An arginine on a strand of Mediator of RNA polymerase II transcription subunit 18, from the Chlorella clade, marks a site that also takes in neighboring strands, loops and one face of a helix. The binder is a 112-residue nanobody. All structures and effects on binding here are a prediction model's presumably reasonable estimates, and none is measured.

Target sequence: MAALECRAVGTLEEAQLGELTELLIGLSGTQPEALNQHEVVLKAPADAAASTTGGPRAWKPDLRLQHDLSPSSSGRGDAASEAWTVLQFSLHLRGKQHAALPATVRHVTRTQCTGEDVPAFWQALGFAPHFQLVRRGHCFLVPLEGQEVQVSVCRVLRLQPRPASHDGSASQPAAAQQWEELSPGRMLVEAVACVPSEADHMASVAAVTALAELLQLYTTLQRPPRAPGEPM

Starting binder sequence: EVQLVESGGGLVQAGGSLRLSCVASGITLSDRDNAWYRQPPGNERDWVATIIGDTPLYADSVKGRFTVSRDNAKNTLYLQMNSLEPEDTATYYCWDLYYGIWGQGTLVTVSS

Modelled complex:
């Protein structure tokens, strides 16, 4: 539930997708899994008193709500199709030991949440809508340095107010009508390694660093970009 | 209306062959990433094959026996399955990675 997450990201030219996918299959101890993840991002509740109480407000990471859009494997109208994972992050670890790392390290709490409308529940608690993403592609588990590194290679789509027309088509599928690729022609590569909060996360950093070296012909894995307002 | 519809499943003896089809409507498959997955009875969904542009990739368990291909004129993805084994028994699903659309599946049963 509570863990330390080491994360690095990069981009990949779409033309190289076949080669990178083949490399990752070769490095993985398991078959690739389909990645079809919907993520709803909510801002922490606005403290309306912050501007009136005079103090600057500490930056807080957004709340992330994730669920799988793929059909359930169980065949029972599966609660997993209604299940959401709620991710709560800390600020990234700071200081000289961490500033030079090729990845960010954050405390993360993962909580399963079920219900008819999980995002609406959190909004009722005061979390404000920010944006929504879909990640579509493949996910790999790569054993490195005694760790398992989760590697995803995906397209990222963002919710649009109006459906986009493709190839002159007048209508699009409901799932596709409101989604548009953020970076056409480029794929997102994410490398994530987690350890229990009590464990030495530097092993995870070493594993992600080793992966970055293995993938360097295709992508440069580095610290994720800072969110607007996020401290250095 | 956007759909992926699989067909071509059925009962076949071990060593036999089947050709699965996945017809897309409302979307265009050309130049996209498409995949075949399968779900054996009572088990989790397994990756079978992916076609990225014109490049096919296969799970080790099917390499050399299965061939994925796409006919852009018919907007159809194919899976040619040869030398079928009882372990290939599963519901086979077509997946479009760009739109995230799955078909409803077609059942393949391989008897020994």
């Amino acid at each position: 539930m509570a863990a330390l997450e080491c994360r690095a990201v990069g981009t990949l030219e779409e033309a190289q997708l076949g080669e990178l996918t083949e490399l990752l299959i070769g490095l993985s101890g398991t078959q690739p899994e389909a990645l079809n993840q919907h993520e709803v991002v909510l801002k922490a509740p606005a403290d309306a008193a912050a501007s009136t109480t005079g103090g600057p407000r500490a930056w807080k990471p957004d709340l992330r709500l994730q669920h799988d859009l793929s059909p359930s494997s169980s065949g029972r109208g599966d609660a997993a199709s209604e299940a959401w994972t709620v991710l709560q992050f800390s600020l990234h670890l700071r200081g000289k030991q961490h500033a030079a790392l090729p990845a960010t390290v954050r405390h993360v709490t993962r909580t399963q949440c079920t219900g008819e409308d999980v995002p609406a529940f959190w909004q009722a608690l005061g979390f404000a809508p920010h944006f929504q993403l879909v990640r579509r592609g493949h996910c790999f588990l790569v054993p490195l340095e005694g760790q398992e590194v989760q590697v995803s290679v995906c397209r990222v789509l963002r919710l649009q107010p109006r459906p986009a027309s493709h190839d002159g088509s007048a209508s699009q599928p409901a799932a596709a009508q409101q989604w548009e690729e953020l970076s056409p022609g480029r794929m997102l590569v994410e490398a994530v390694a987690c350890v229990p909060s009590e464990a030495d996360h530097m092993a995870s950093v070493a594993a992600v660093t080793a992966l970055a070296e293995l993938l360097q012909l295709y992508t440069t894995l580095q610290r994720p970009p800072r969110a607007p307002g996020e401290p250095m | 209306e956007v759909q992926l519809v699989e067909s071509g499943g059925g009962l076949v003896q071990a060593g036999g062959s089947l050709r699965l089809s996945c017809v897309a409507s409302g979307i265009t498959l050309s130049d996209r990433d498409n995949a075949w997955y399968r779900q054996p009875p009572g088990n989790e969904r397994d990756w079978v094959a992916t076609i990225i542009g014109d490049t096919p990739l296969y799970a080790d368990s099917v390499k050399g026996r299965f061939t994925v291909s796409r006919d852009n004129a018919k907007n159809t993805l194919y899976l040619q399955m040869n030398s079928l084994e009882p372990e290939d028994t599963a519901t086979y699903y077509c997946w479009d990675l760009y739109y995230g659309i799955w078909g409803q599946g077609t059942l393949v049963t391989v008897s020994s």

Numbering runs sequentially along each chain and follows no antibody scheme. The arginine, target R155, initially forms a salt bridge with binder D33 in CDR1. In CDR2, I52 and L57 rest on the target helix spanning L17 to E22. CDR3 lies against target N36, R136 and H138, while framework residues reach target A34 and P71.

After D33S, Y98F and Y99H, the binder is predicted to bind more tightly than the starting design. Binder position 33 gives up its salt bridge, F98 keeps target R155 but loses E181 and a backbone hydrogen bond to R136, and H99 retains its own backbone bond there. These losses do not explain the gain, and no edit is isolated. All three enter the running best.

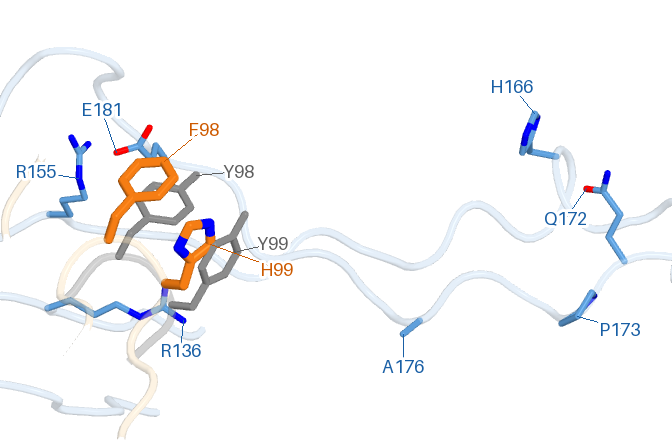
Y98F and Y99H near target R136, R155 and E181, with old side chains gray, new ones orange and target residues blue. Only one of the repeated predictions is pictured each time, with dashes for its possible hydrogen bonds; the text follows the consensus of the predictions, so the two can differ.

For I52Y, L57Y and W95L, the predicted call is greatly reduced binding. Binder I52 and L57 previously lay on the target helix and W95 on target N36; the variant cannot be placed reliably. Two tyrosines may crowd the helix, although losing the tryptophan could matter as much.

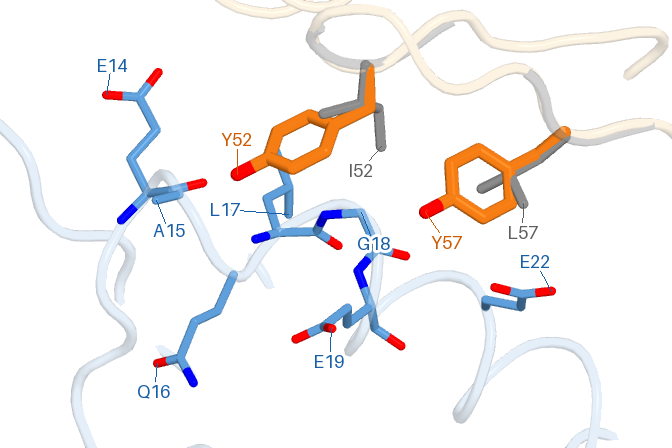
I52Y and L57Y, laid onto the earlier pose, near target L17, G18 and E22.

Model output for D31K is severely impaired binding. Binder D31, in CDR1, has no persistent target contact, and the lysine variant has no dependable pose. The contacts do not explain the cost of this charge reversal, and it is dropped.

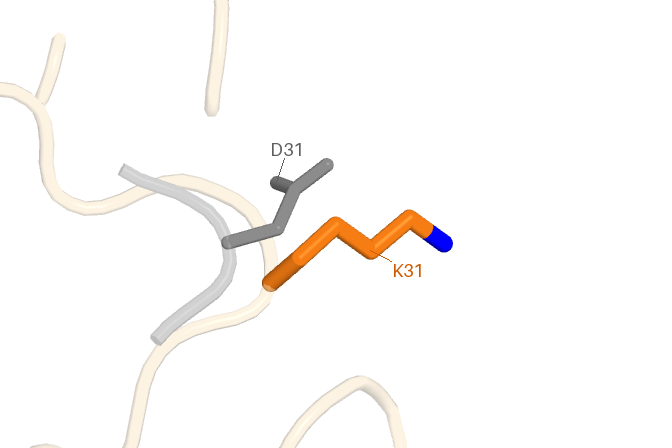
D31K, with no target residue close enough to be drawn.

All told, the G100D variant is predicted to bind the target more strongly. The CDR3 glycine only grazes target N36 and R136, whereas aspartate hydrogen-bonds to N36, and its charge plausibly suits the nearby arginine. The pose shifts: binder S33 and T55 gain hydrogen bonds to target H138 and E22, respectively, and binder I52 reaches H138, while framework Y37 and R45 lose bonds to the target backbone. G100D is carried forward.

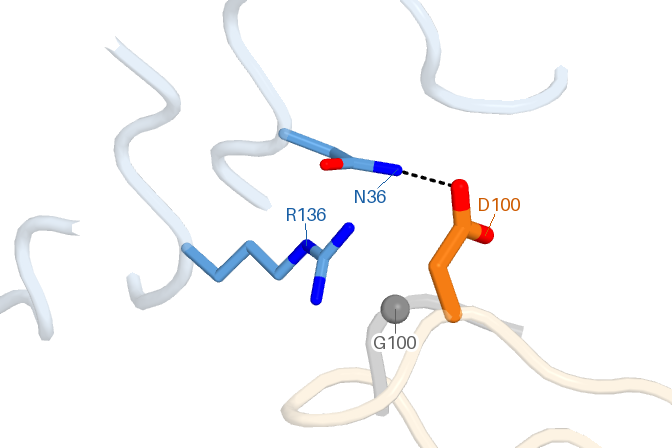
G100D beside target N36 and R136.

With L97V, the prediction is a large regression from the running best. The CDR3 leucine lies against target N36, R136, G137 and H138, but valine only brushes the last three. One carbon shorter and branched nearer the backbone, it probably lacks the reach to fill this space. Leucine stays.

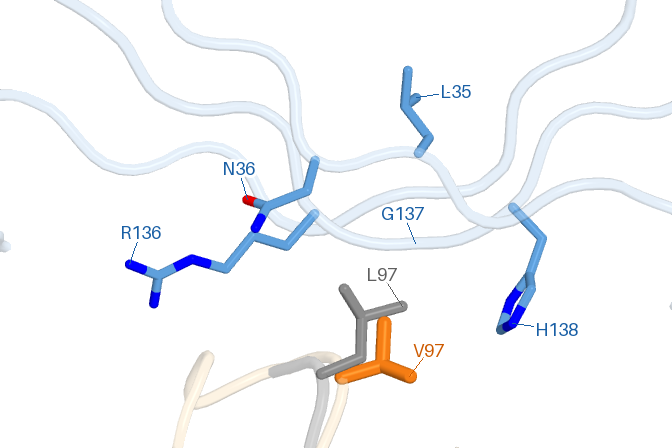
L97V beside target N36, R136, G137 and H138.

After D31T, R32W and Y58L, the binder is expected to bind more loosely. Binder R32 forms a salt bridge with target E14 despite sitting near the like charge of R155; tryptophan trades both for packing against target L17, R136, G137, R155 and M187. Binder position 31 remains peripheral, and position 58 keeps its backbone bond to target Q31. The new packing may not repay the lost bridge and binder F98's lost packing with target L17 and R136, but the edits cannot be separated. None is kept.

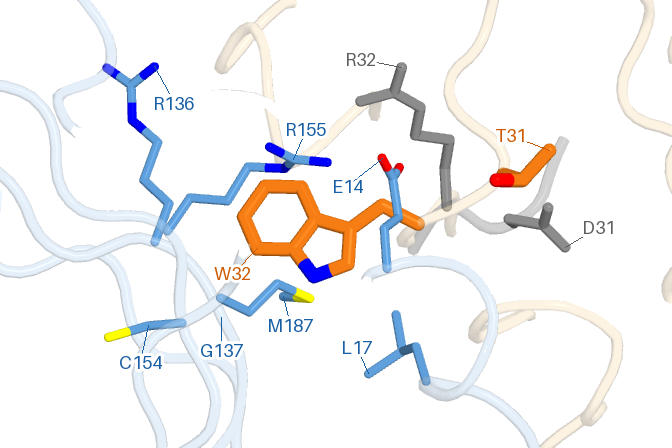
R32W and D31T near target E14, L17, R136 and R155.

The predicted call on S33G, L57V and W95T is sharply reduced binding. In the running best, these binder positions respectively hydrogen-bond to target H138, cover Q31 and P32, and contact A34 and P71. Shrinking all three leaves no credible pose, perhaps because several supports go at once.

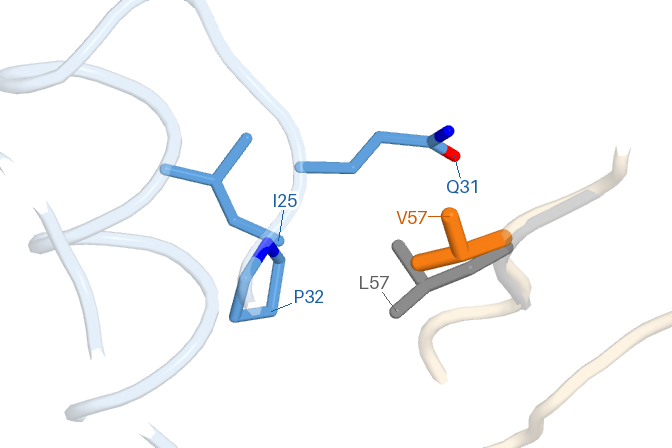
L57V, laid onto the earlier pose, near target I25, Q31 and P32.

For T50I, I52V and Y58L, the model predicts heavily impaired binding. Before these edits, binder T50 skims target H138, binder I52 spans target L17, T21 and H138, and binder Y58 bonds through its backbone to target Q31. The variant's placement is uncertain, so a weakened link between helix and strand at position 52 is only one possible cause.

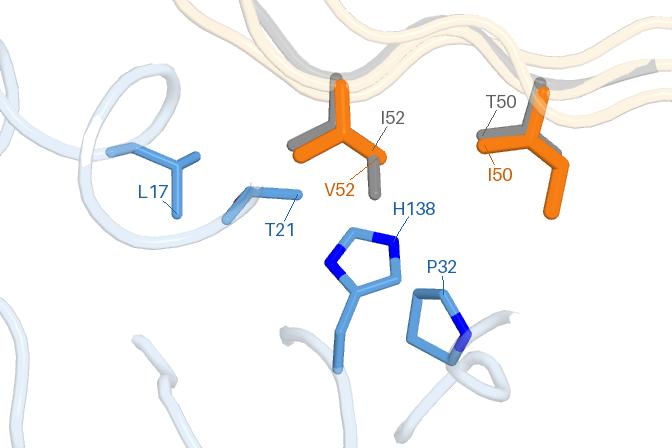
I52V and T50I, laid onto the earlier pose, near target L17, T21 and H138.

Overall, the G53V variant is expected to bind more strongly. The CDR2 glycine scarcely meets target G18, while valine settles against both L17 and G18. A helical glycine leaves an open patch that a small hydrophobic side chain can plausibly cover. Binder S33 also gains packing with target H138, and binder T55 loses packing with target E22. G53V joins the running best.

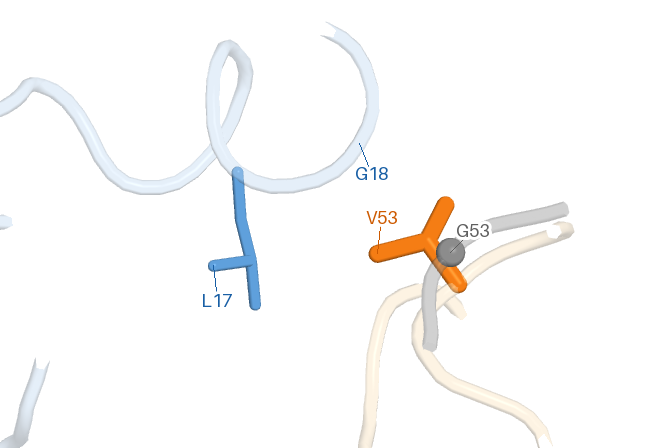
G53V beside target L17 and G18.

Together, I52F, V53T and D100S give a steep predicted regression from the running best. They replace two aliphatic binder residues on the target helix and the aspartate bonded to target N36, and no trustworthy pose remains. Added bulk, added polarity or lost charge could each contribute.

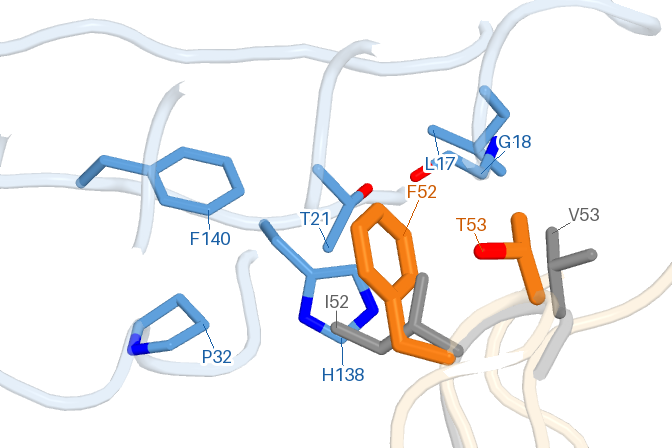
I52F and V53T, laid onto the earlier pose, near target L17, G18, T21 and H138.

After S33L, L57M and F98W, the binder is predicted to bind far more loosely. Beforehand, binder S33 bonds to target H138, binder L57 covers target Q31 and P32, and binder F98 sits among target L17, R136, R155 and M187. The variant has no reliable placement. Enlarging both 33 and 98 may overfill this region, though neither edit is isolated.

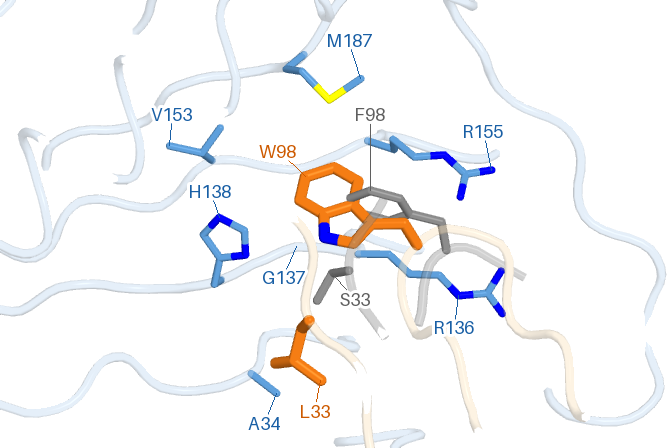
F98W and S33L near target R136, H138, R155 and M187.

For L57P, L97V and F98M, the predicted call is much weaker binding. With no settled pose, the former contacts with target Q31, P32 and the region from R136 to H138 cannot be followed. L97V was already costly alone; proline's backbone constraint and the loss of the aromatic ring may add to that.

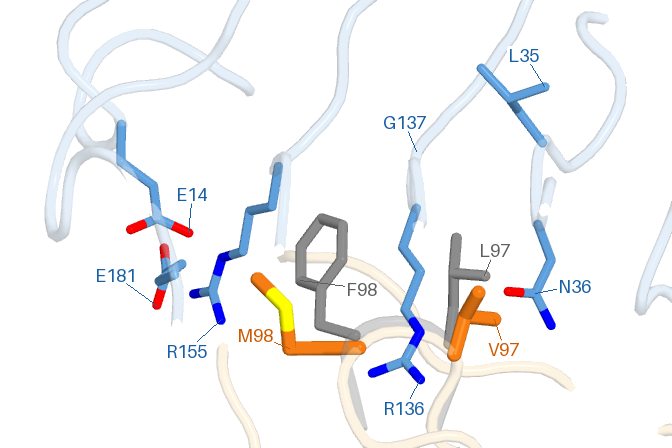
F98M and L97V, laid onto the earlier pose, near target R136, G137 and R155.

Model output for S33E is impaired binding. Glutamate exchanges serine's hydrogen bond to target H138 for a salt bridge with R155, while lying against L17 and H138. Binder R32 gains a bridge to target E14, but binder L97 loses packing with target H138, as does binder F98 with target L17 and R136. In this setting, the longer side chain may disturb its neighbors more than its charge repays. Serine stays.

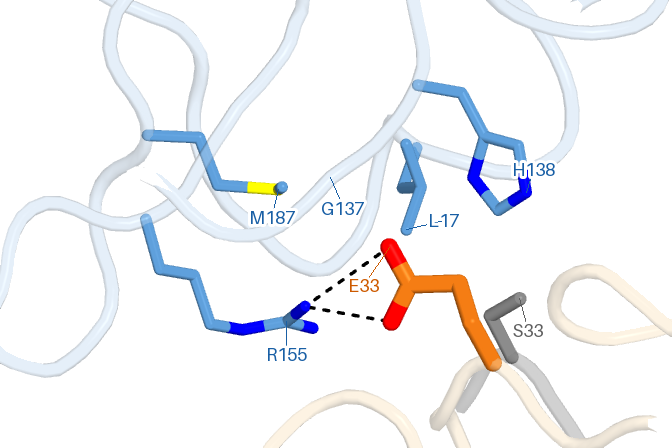
S33E among target L17, H138 and R155.

All told, the S33G variant is predicted to bind far more weakly. Glycine loses the hydrogen bond to target H138 and hardly reaches it. Binder L57, L97 and F98 also lose packing with target Q31, H138 and L17, respectively, although the bridge from binder R32 to target E14 forms. Position 33 appears to need a side chain against the histidine.

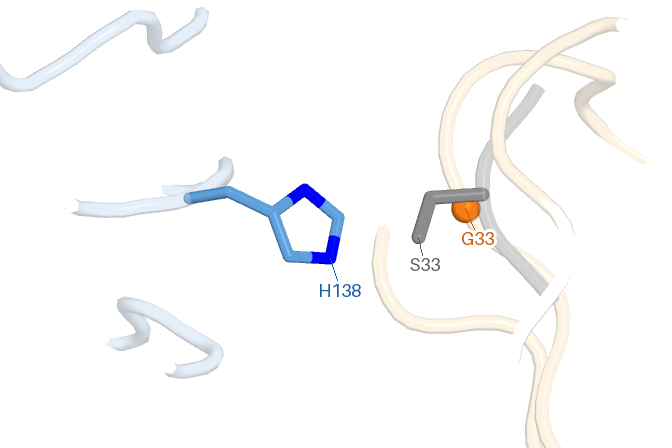
S33G beside target H138.

With D31K, S33E and F98L, the prediction is an improvement on the running best. Binder K31 just grazes target R155, where aspartate made no steady contact. Binder E33 again swaps the H138 hydrogen bond for a bridge to target R155; binder R32 pairs with target E14, and binder L97 loses target H138. Binder L98 keeps the backbone bond to target R136 and packing with R155, adding E181 but giving up packing with L17, R136 and M187. D31K and S33E each fared poorly alone, the former on an earlier design. The smaller leucine may help accommodate the glutamate, but no variant isolates F98L. All three edits are kept.

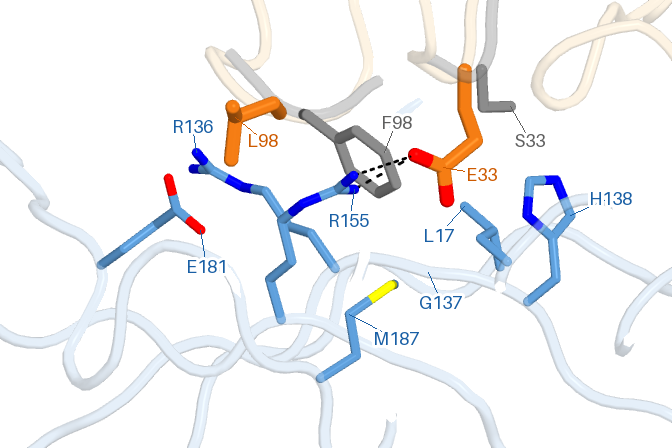
F98L and S33E near target L17, R136, H138, R155 and E181.

This variant is the overall best, with a confidently modelled interface and far better predicted binding than the start. Relative to the starting design it carries D31K, D33E, G53V, Y98L, Y99H and G100D.

Final binder sequence: EVQLVESGGGLVQAGGSLRLSCVASGITLSKRENAWYRQPPGNERDWVATIIVDTPLYADSVKGRFTVSRDNAKNTLYLQMNSLEPEDTATYYCWDLLHDIWGQGTLVTVSS

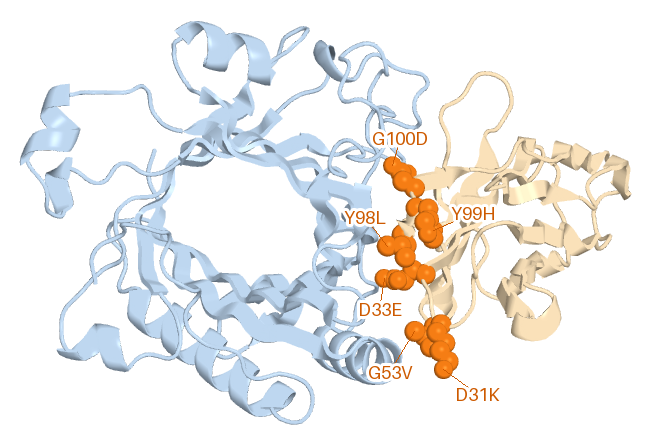
The whole final complex, with the target pale blue, the binder pale orange and side chains that differ from the start as orange spheres.

The predictions favor a binder that meets the target helix with moderately sized aliphatic side chains: isoleucine at 52 and valine at 53, over target L17, G18 and T21. In CDR3 they favor leucine at 97 against target R136 and G137, and aspartate at 100, which in the final model bonds to target N36 and bridges to R136. Around target R155 they favor glutamate at binder 33 in the company of L98 and K31, whereas serine is preferred with F98 and D31. Binder R32, T55, L57 and W95 support the interface at target E14, E22, P32 and A34, respectively, though none is tested alone. The predictions argue against glycine at 33, valine at 97 and, less certainly because those edits come in groups, aromatics at 52 or smaller residues at 95. Charge changes in CDR1 are best judged together with their neighbors, since an added salt bridge alone does not ensure better predicted binding.